# Designing a minibinder for AP-4-A phosphorylase

The target is AP-4-A phosphorylase from Alphaproteobacteria.

Target sequence: MTCIFCAISSGEAPAYILCRNQYALAFLSLEGHPLIVPRCHLSGLNDLDDQTAAALFQMATKVSRALRATIGCEGINLILSDGVAAGQDVFHVHLNVKPRWNGDDVILRWDTSTAPEITRAELASALKKQLSTL

Starting binder: GQRELFYKIMRAIFDFMKENGPDVTKEEVEEYVKEELGMSDEEVEEFKMVVRYYYLYFKYDLKKGKLSDKYLDELLEAANQ

Backbone model:
Amino acid sequence: MTCIFCAISSGEAPAYILCRNQYALAFLSLEGHPLIVPRCHLSGLNDLDDQTAAALFQMATKVSRALRATIGCEGINLILSDGVAAGQDVFHVHLNVKPRWNGDDVILRWDTSTAPEITRAELASALKKQLSTL
Amino acid sequence: GQRELFYKIMRAIFDFMKENGPDVTKEEVEEYVKEELGMSDEEVEEFKMVVRYYYLYFKYDLKKGKLSDKYLDELLEAANQ
Repeated sequence: MTCIFCAISSGEAPAYILCRNQYALAFLSLEGHPLIVPRCHLSGLNDLDDQTAAALFQMATKVSRALRATIGCEGINLILSDGVAAGQDVFHVHLNVKPRWNGDDVILRWDTSTAPEITRAELASALKKQLSTL
Repeated sequence: GQRELFYKIMRAIFDFMKENGPDVTKEEVEEYVKEELGMSDEEVEEFKMVVRYYYLYFKYDLKKGKLSDKYLDELLEAANQ
């Protein structure tokens, strides 16, 4: 299946390109805010090497500064959805740079009714064990 | 390569949606693109996410009244920068 973000990165599919380097590309999303993708087809967070992950975030800080200077937004959300459960619908990593204003219509919410039964102490212990194997 | 095909797909989607309005479904757009470009069922499946992407792209701007006669020319011009 053809990846639209790969096609944009290669210049085969049209988009409003903002900037690029060896590791990452920024362009305007279908909704009109900046989107930052790796140049390589990497499907999720587990596929990012350290260098690519760093490049995505570094580009995000530059794009955020440009965005504030251009449209005067009062805040920024960086949003990356990894996996279908998080709402990922294009399986090429993409980092949204979403401009925000006081009183805008963007709503972010968490469903606290599904809080896990595990205590913070138990979860922290389990996570630290997993992290030590990386 | 594939640049010419992407532009044909995008143009077909744009023309169909501009003519028929923002309430057309993705499935109607896919069928139109298939017929207009003479795509096989395999080609429709291969480019399904590309069609979905530009369908949403134009739907978003069409609902805001932003699809002008120059819209596609501006996008294509920007893409060549």

Every structure and binding effect described here is predicted by computation rather than measured.

## Around the target's N-terminus

Once M49Q is in the binder's sequence, predicted affinity is higher. Met49, on helix 3, rests against target Met1. Glutamine keeps that contact, reaches target Ile4 and hydrogen-bonds to its backbone. An amide can satisfy a backbone group as methionine cannot, which probably explains the gain. This mutant becomes the baseline, the design that new mutations are made on and compared with.

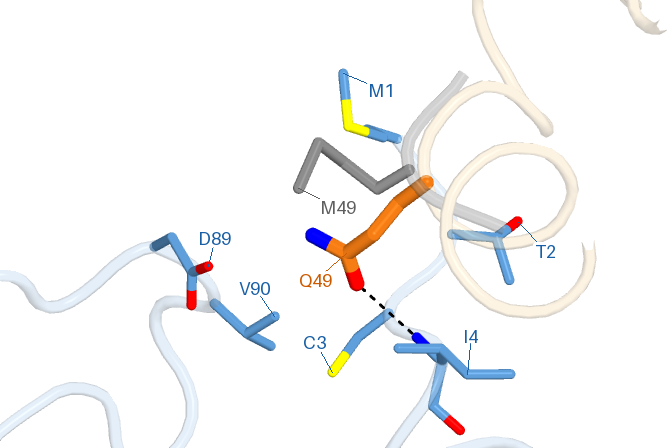
M49Q near target Met1, Ile4 and Val90, with the old side chain gray, the new one orange and target residues blue. These views use one predicted model apiece and draw its polar contacts as dashes; a bond that most other predictions lack is treated as absent in the text.

The modelled interface after E46D and Y54M, both on helix 3, is far less stable, so the baseline stays. Asp46 keeps the glutamate's hydrogen bonds to target Thr2 and adds one to the Met1 backbone. Met54 still touches target Pro14, but loses the tyrosine's hydrogen bond to that backbone and its contact with Ile4. The binder also shifts position. Losing Tyr54 looks the likelier cause, though this pair cannot prove it.

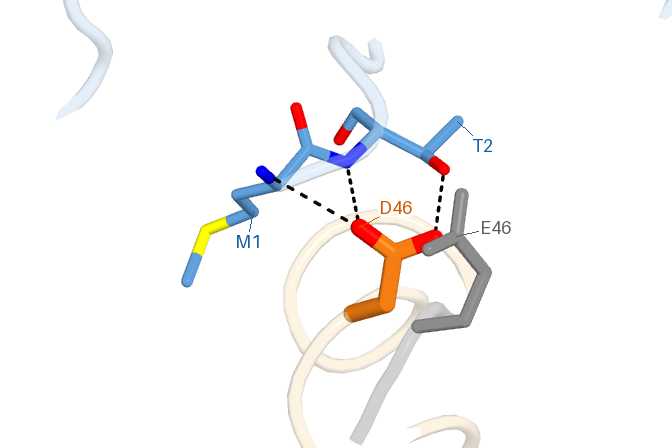
E46D beside target Met1 and Thr2.

Introduce E19K and you get essentially no shift in predicted binding. Neither side chain at this helix 1 position steadily touches the target, which is presumably why reversing the charge matters little. The mutation is not kept.

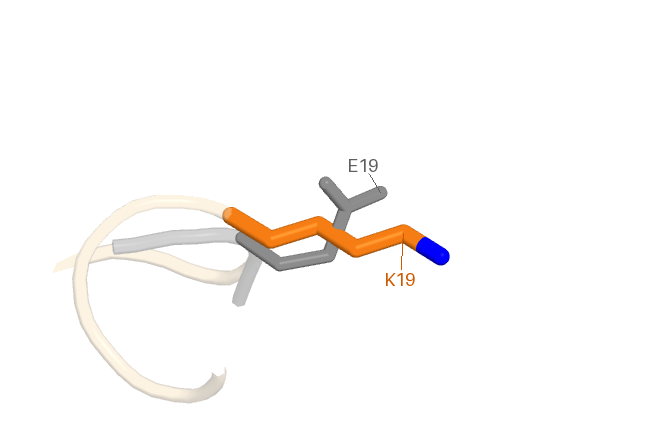
E19K, with no target residue near enough to draw.

With F6S and Q49M in the sequence, affinity is expected to be lower, and both are dropped. Phe6, on helix 1, lies against target Thr2, Ala7, Glu12 and Ala13, whereas little serine only grazes Glu12. Returning to Met49 gives up the hold on target Ile4 and undoes a known predicted gain, so the cost of Ser6 alone is unclear.

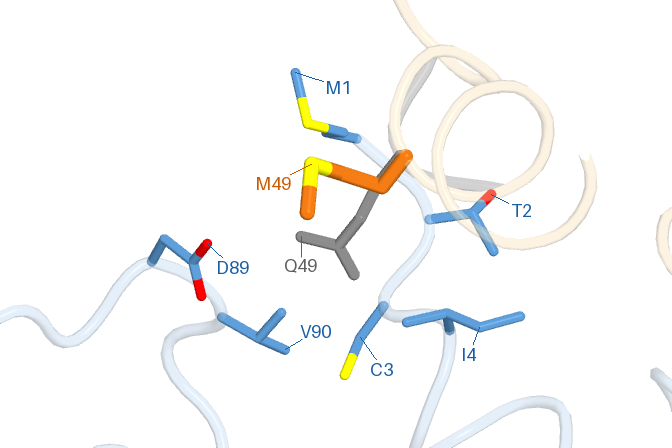
Q49M near target Met1, Ile4 and Val90.

## The surface around target Leu30 and Pro14

After Y57E, the interface is predicted to be much less stable. Tyr57, on helix 3, leans on target Leu30. Glutamate still touches it and even hydrogen-bonds to the backbone of Leu30 and Glu31, but it brings a negative charge close to target Glu31. Repulsion and the missing aromatic surface probably outweigh the new bonds. Tyr57 stays.

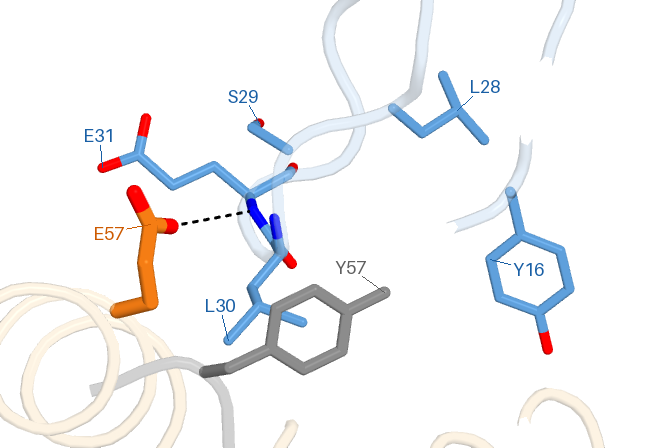
Y57E beside target Leu30 and Glu31.

Introduce M10F with L75Q and the prediction is a steep decline in binding, so neither is kept. Phe10 touches target Pro14 just as Met10 does. On helix 4, Leu75 spans target Pro14, Ala15 and Tyr16, with its backbone hydrogen-bonded to Tyr16, while Gln75 retains only Pro14. This suggests that the patch prefers a nonpolar side chain, although the bulkier Phe10 may contribute.

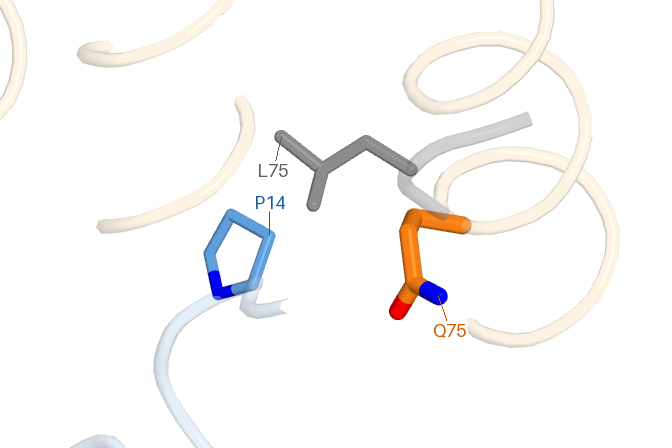
L75Q beside target Pro14, with the old binder overlaid on the new pose.

## The loops at target Thr2 and Glu12

Once E46N is in place, computed affinity is about unchanged, and Glu46 stays. Asparagine gives up the contact with target Met1 but preserves the hydrogen bonds to Thr2. Those bonds seem to matter more here than a negative charge.

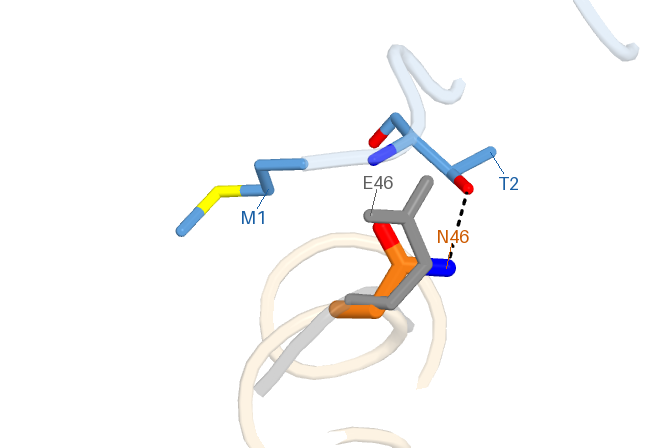
E46N beside target Met1 and Thr2.

The modelled interface after R3E and L75I is far less stable, and the pair is discarded. Arg3, on helix 1, lies against target Glu12. Glu3 adds a backbone hydrogen bond there but puts an acid beside an acid. Ile75, branched close to its backbone, holds target Tyr16 yet loses Pro14 and Ala15. Some new contacts form elsewhere, but binder Arg52 loses its salt bridge to target Asp89 and binder Gln49 its packing against Ile4. Either mutation could be responsible.

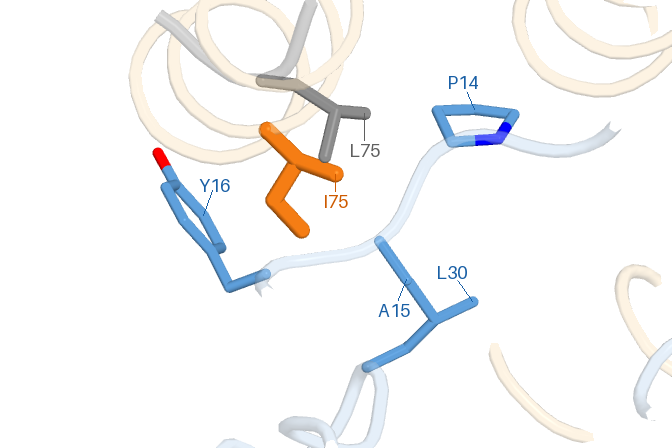
L75I near target Pro14, Ala15, Tyr16 and Leu30.

Combine F6Y with L75I and predicted binding falls sharply, so the baseline stands. The mutant cannot be placed reliably on the target, leaving no contacts to interpret. Both mutants carrying Ile75 fare poorly, which casts suspicion on it without clearing Tyr6.

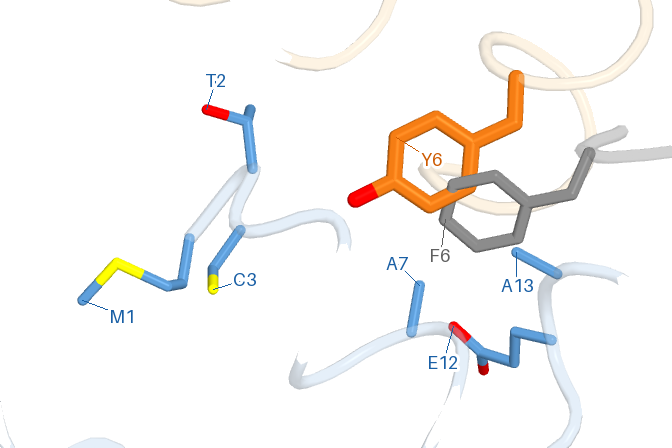
F6Y near target Thr2, Ala7, Glu12 and Ala13.

With F47Y and Q81M, expected affinity stays about the same, and neither is adopted. Tyr47, on helix 3, meets target Thr2 as phenylalanine does. At the binder's C-terminus, either side chain only brushes target Arg20. These similar contacts fit the similar outcome.

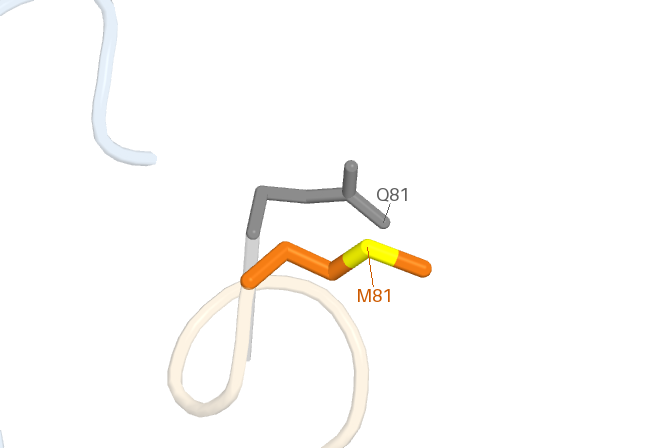
Q81M, with no target residue close enough to be shown.

After R3E and L56I, the predicted interface is much less stable, and both are left behind. Glu3 again lies against target Glu12. On helix 3, Ile56 loses leucine's contact with target Leu30 and only skims Asp89. As in the earlier Glu3 mutant, the binder's Arg52 salt bridge and Gln49 packing against target Ile4 disappear. The repetition hints that Glu3 disturbs the fit, but it is never tested alone.

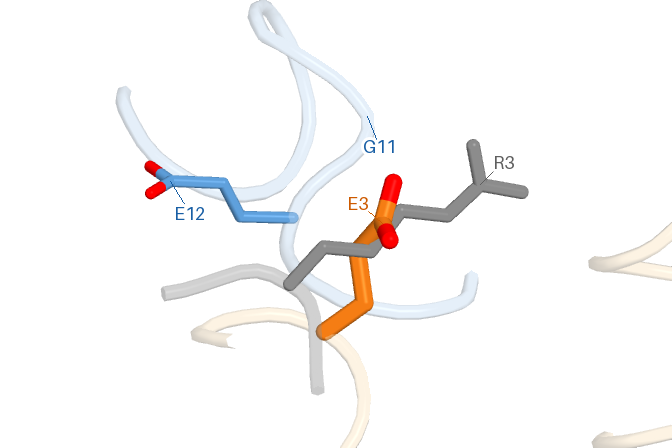
R3E beside target Gly11 and Glu12.

Introduce Q2Y and Y60L and you get a decline in predicted binding, so the baseline holds. Tyr2 forms a backbone hydrogen bond with target Glu12, which Gln2 hardly reaches. Leu60, on helix 3, trades tyrosine's contact with target Glu31 for Leu30. Meanwhile binder Leu75 loses target Ala15 and its hydrogen bond to Tyr16, which may account for part of the decline.

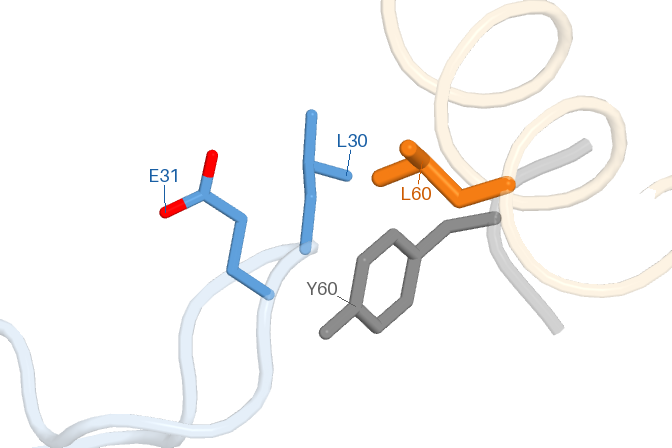
Y60L beside target Leu30 and Glu31.

## The binder's contacts from target Met1 to Tyr16

Once E46D and A79S are in the sequence, predicted affinity is higher, and this mutant becomes the baseline. Asp46 again adds a hydrogen bond to the target Met1 backbone. On helix 4, Ser79 keeps alanine's contact with target Pro14 and gains hydrogen bonds to the Ala15 backbone. These additions may outweigh the packing that binder Tyr7 and Tyr54 lose against Pro14, though the credit cannot be divided. Since Asp46 is tolerated here, Y54M looks more responsible for the earlier drop.

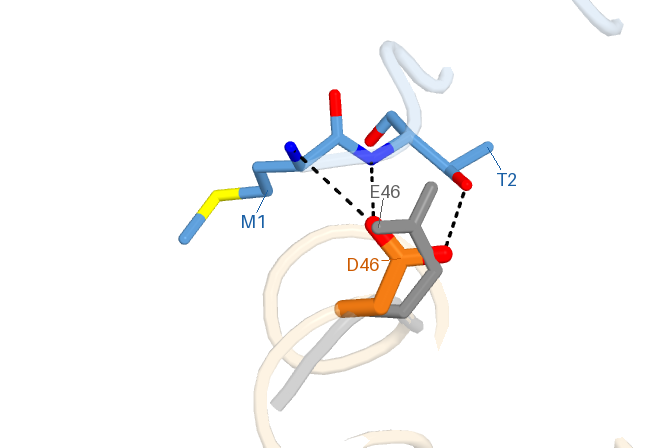
E46D next to target Met1 and Thr2.

The modelled interface after V50I and A78S is less stable, and neither is kept. Ile50, on helix 3, touches target Thr2 and Ile4 as valine does. Ser78, on helix 4, touches target Tyr16 as alanine does. The contacts do not explain the loss.

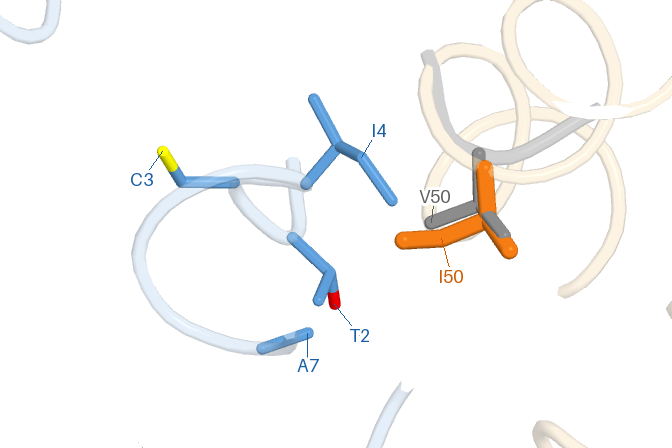
V50I near target Thr2, Ile4 and Ala7.

Introduce R3S with Y54E and predicted binding declines severely, leaving the baseline in place. No dependable bound arrangement emerges. In the baseline, Arg3 lies against target Glu12, while Tyr54 touches target Ile4 and hydrogen-bonds to the Pro14 backbone. A charged glutamate would plausibly suit that nonpolar setting poorly, but Ser3 may share the blame.

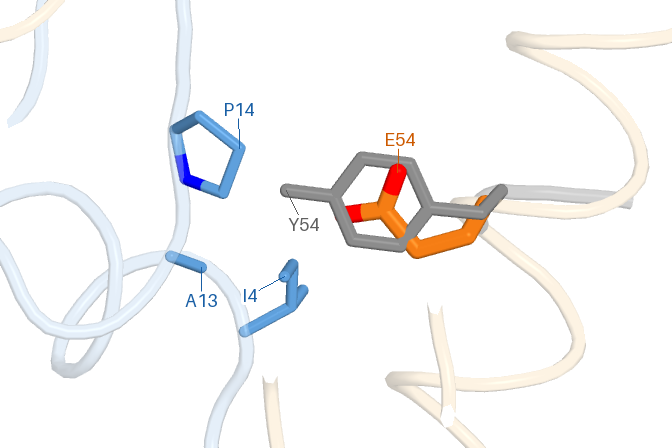
Y54E near target Ile4, Ala13 and Pro14.

With Y7V and L76V in the sequence, affinity is expected to be higher, and both are carried forward. On helix 1, Val7 reaches target Pro14, which Tyr7 no longer steadily touches. On helix 4, Val76 nearly loses leucine's contact with that same proline, and binder Ser79 gives up its side-chain hydrogen bond to target Ala15. Smaller side chains may fit better around the proline, but the contacts give no clear explanation.

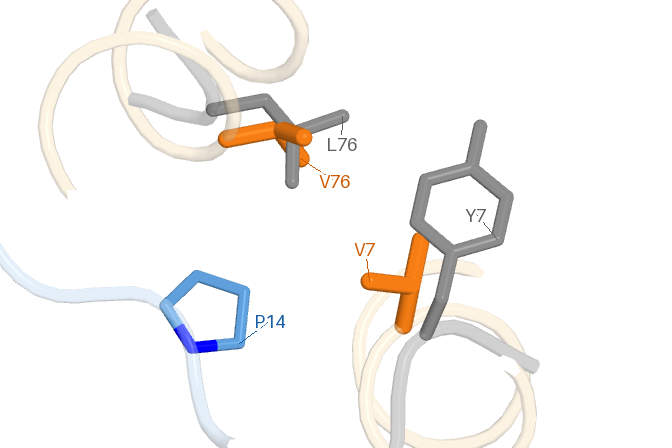
L76V and Y7V around target Pro14.

After D46N and Y60F, the predicted interface is about as stable as before, so neither is adopted. Asn46 lets go of target Met1 but keeps the hydrogen bonds to Thr2. Phe60 retains the contact with target Glu31 and adds Leu30, suggesting that tyrosine's hydroxyl is dispensable here.

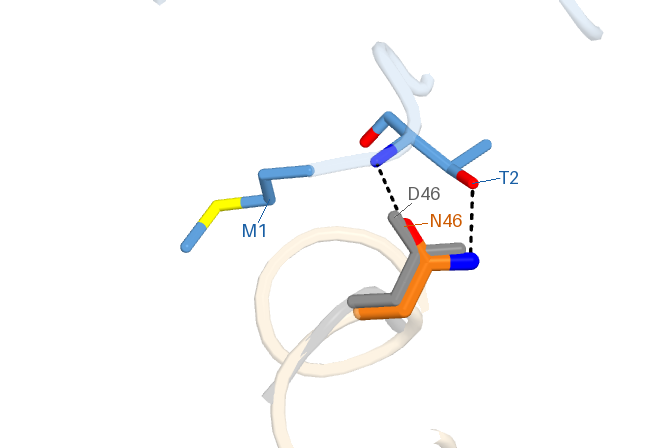
D46N beside target Met1 and Thr2.

## The whole interface

The best design carries Y7V, E46D, M49Q, L76V and A79S. It is predicted to bind far better than the starting binder, and its interface is modelled with confidence.

Final binder: GQRELFVKIMRAIFDFMKENGPDVTKEEVEEYVKEELGMSDEEVEDFKQVVRYYYLYFKYDLKKGKLSDKYLDELVEASNQ

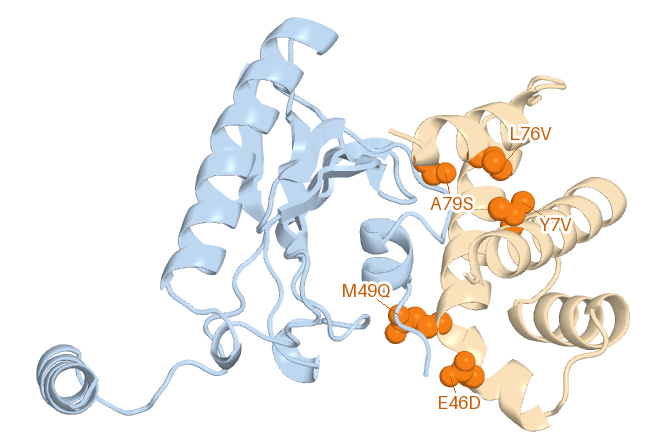
The final complex, with the target pale blue, the binder pale orange and side chains that differ from the start as orange spheres.

At the target's N-terminus, the predictions favor hydrogen-bonding partners. Binder Gln49, the only gain shown by a lone mutation, engages the Ile4 backbone. Aspartate, asparagine or glutamate at binder position 46 can engage Thr2.

Around target Pro14 and Tyr16, they favor well-fitted, mostly nonpolar side chains: binder Leu75, Met10 and Ala78, with valines at 7 and 76 as a pair. Tyr54 and Ser79 add hydrogen bonds to the target backbone, while Phe6 covers nearby target Ala7 and Ala13.

Beside target Leu30 and Glu31, the favored designs keep binder Tyr53, Leu56, Tyr57 and an aromatic ring at 60. They also keep the binder's Arg3 by target Glu12 and Arg52 paired with target Asp89.

The clearest thing to avoid is glutamate at binder position 57, beside target Glu31. The predictions also caution against replacing binder Arg3, Phe6, Tyr54 or Leu75, though that evidence comes only from paired mutations.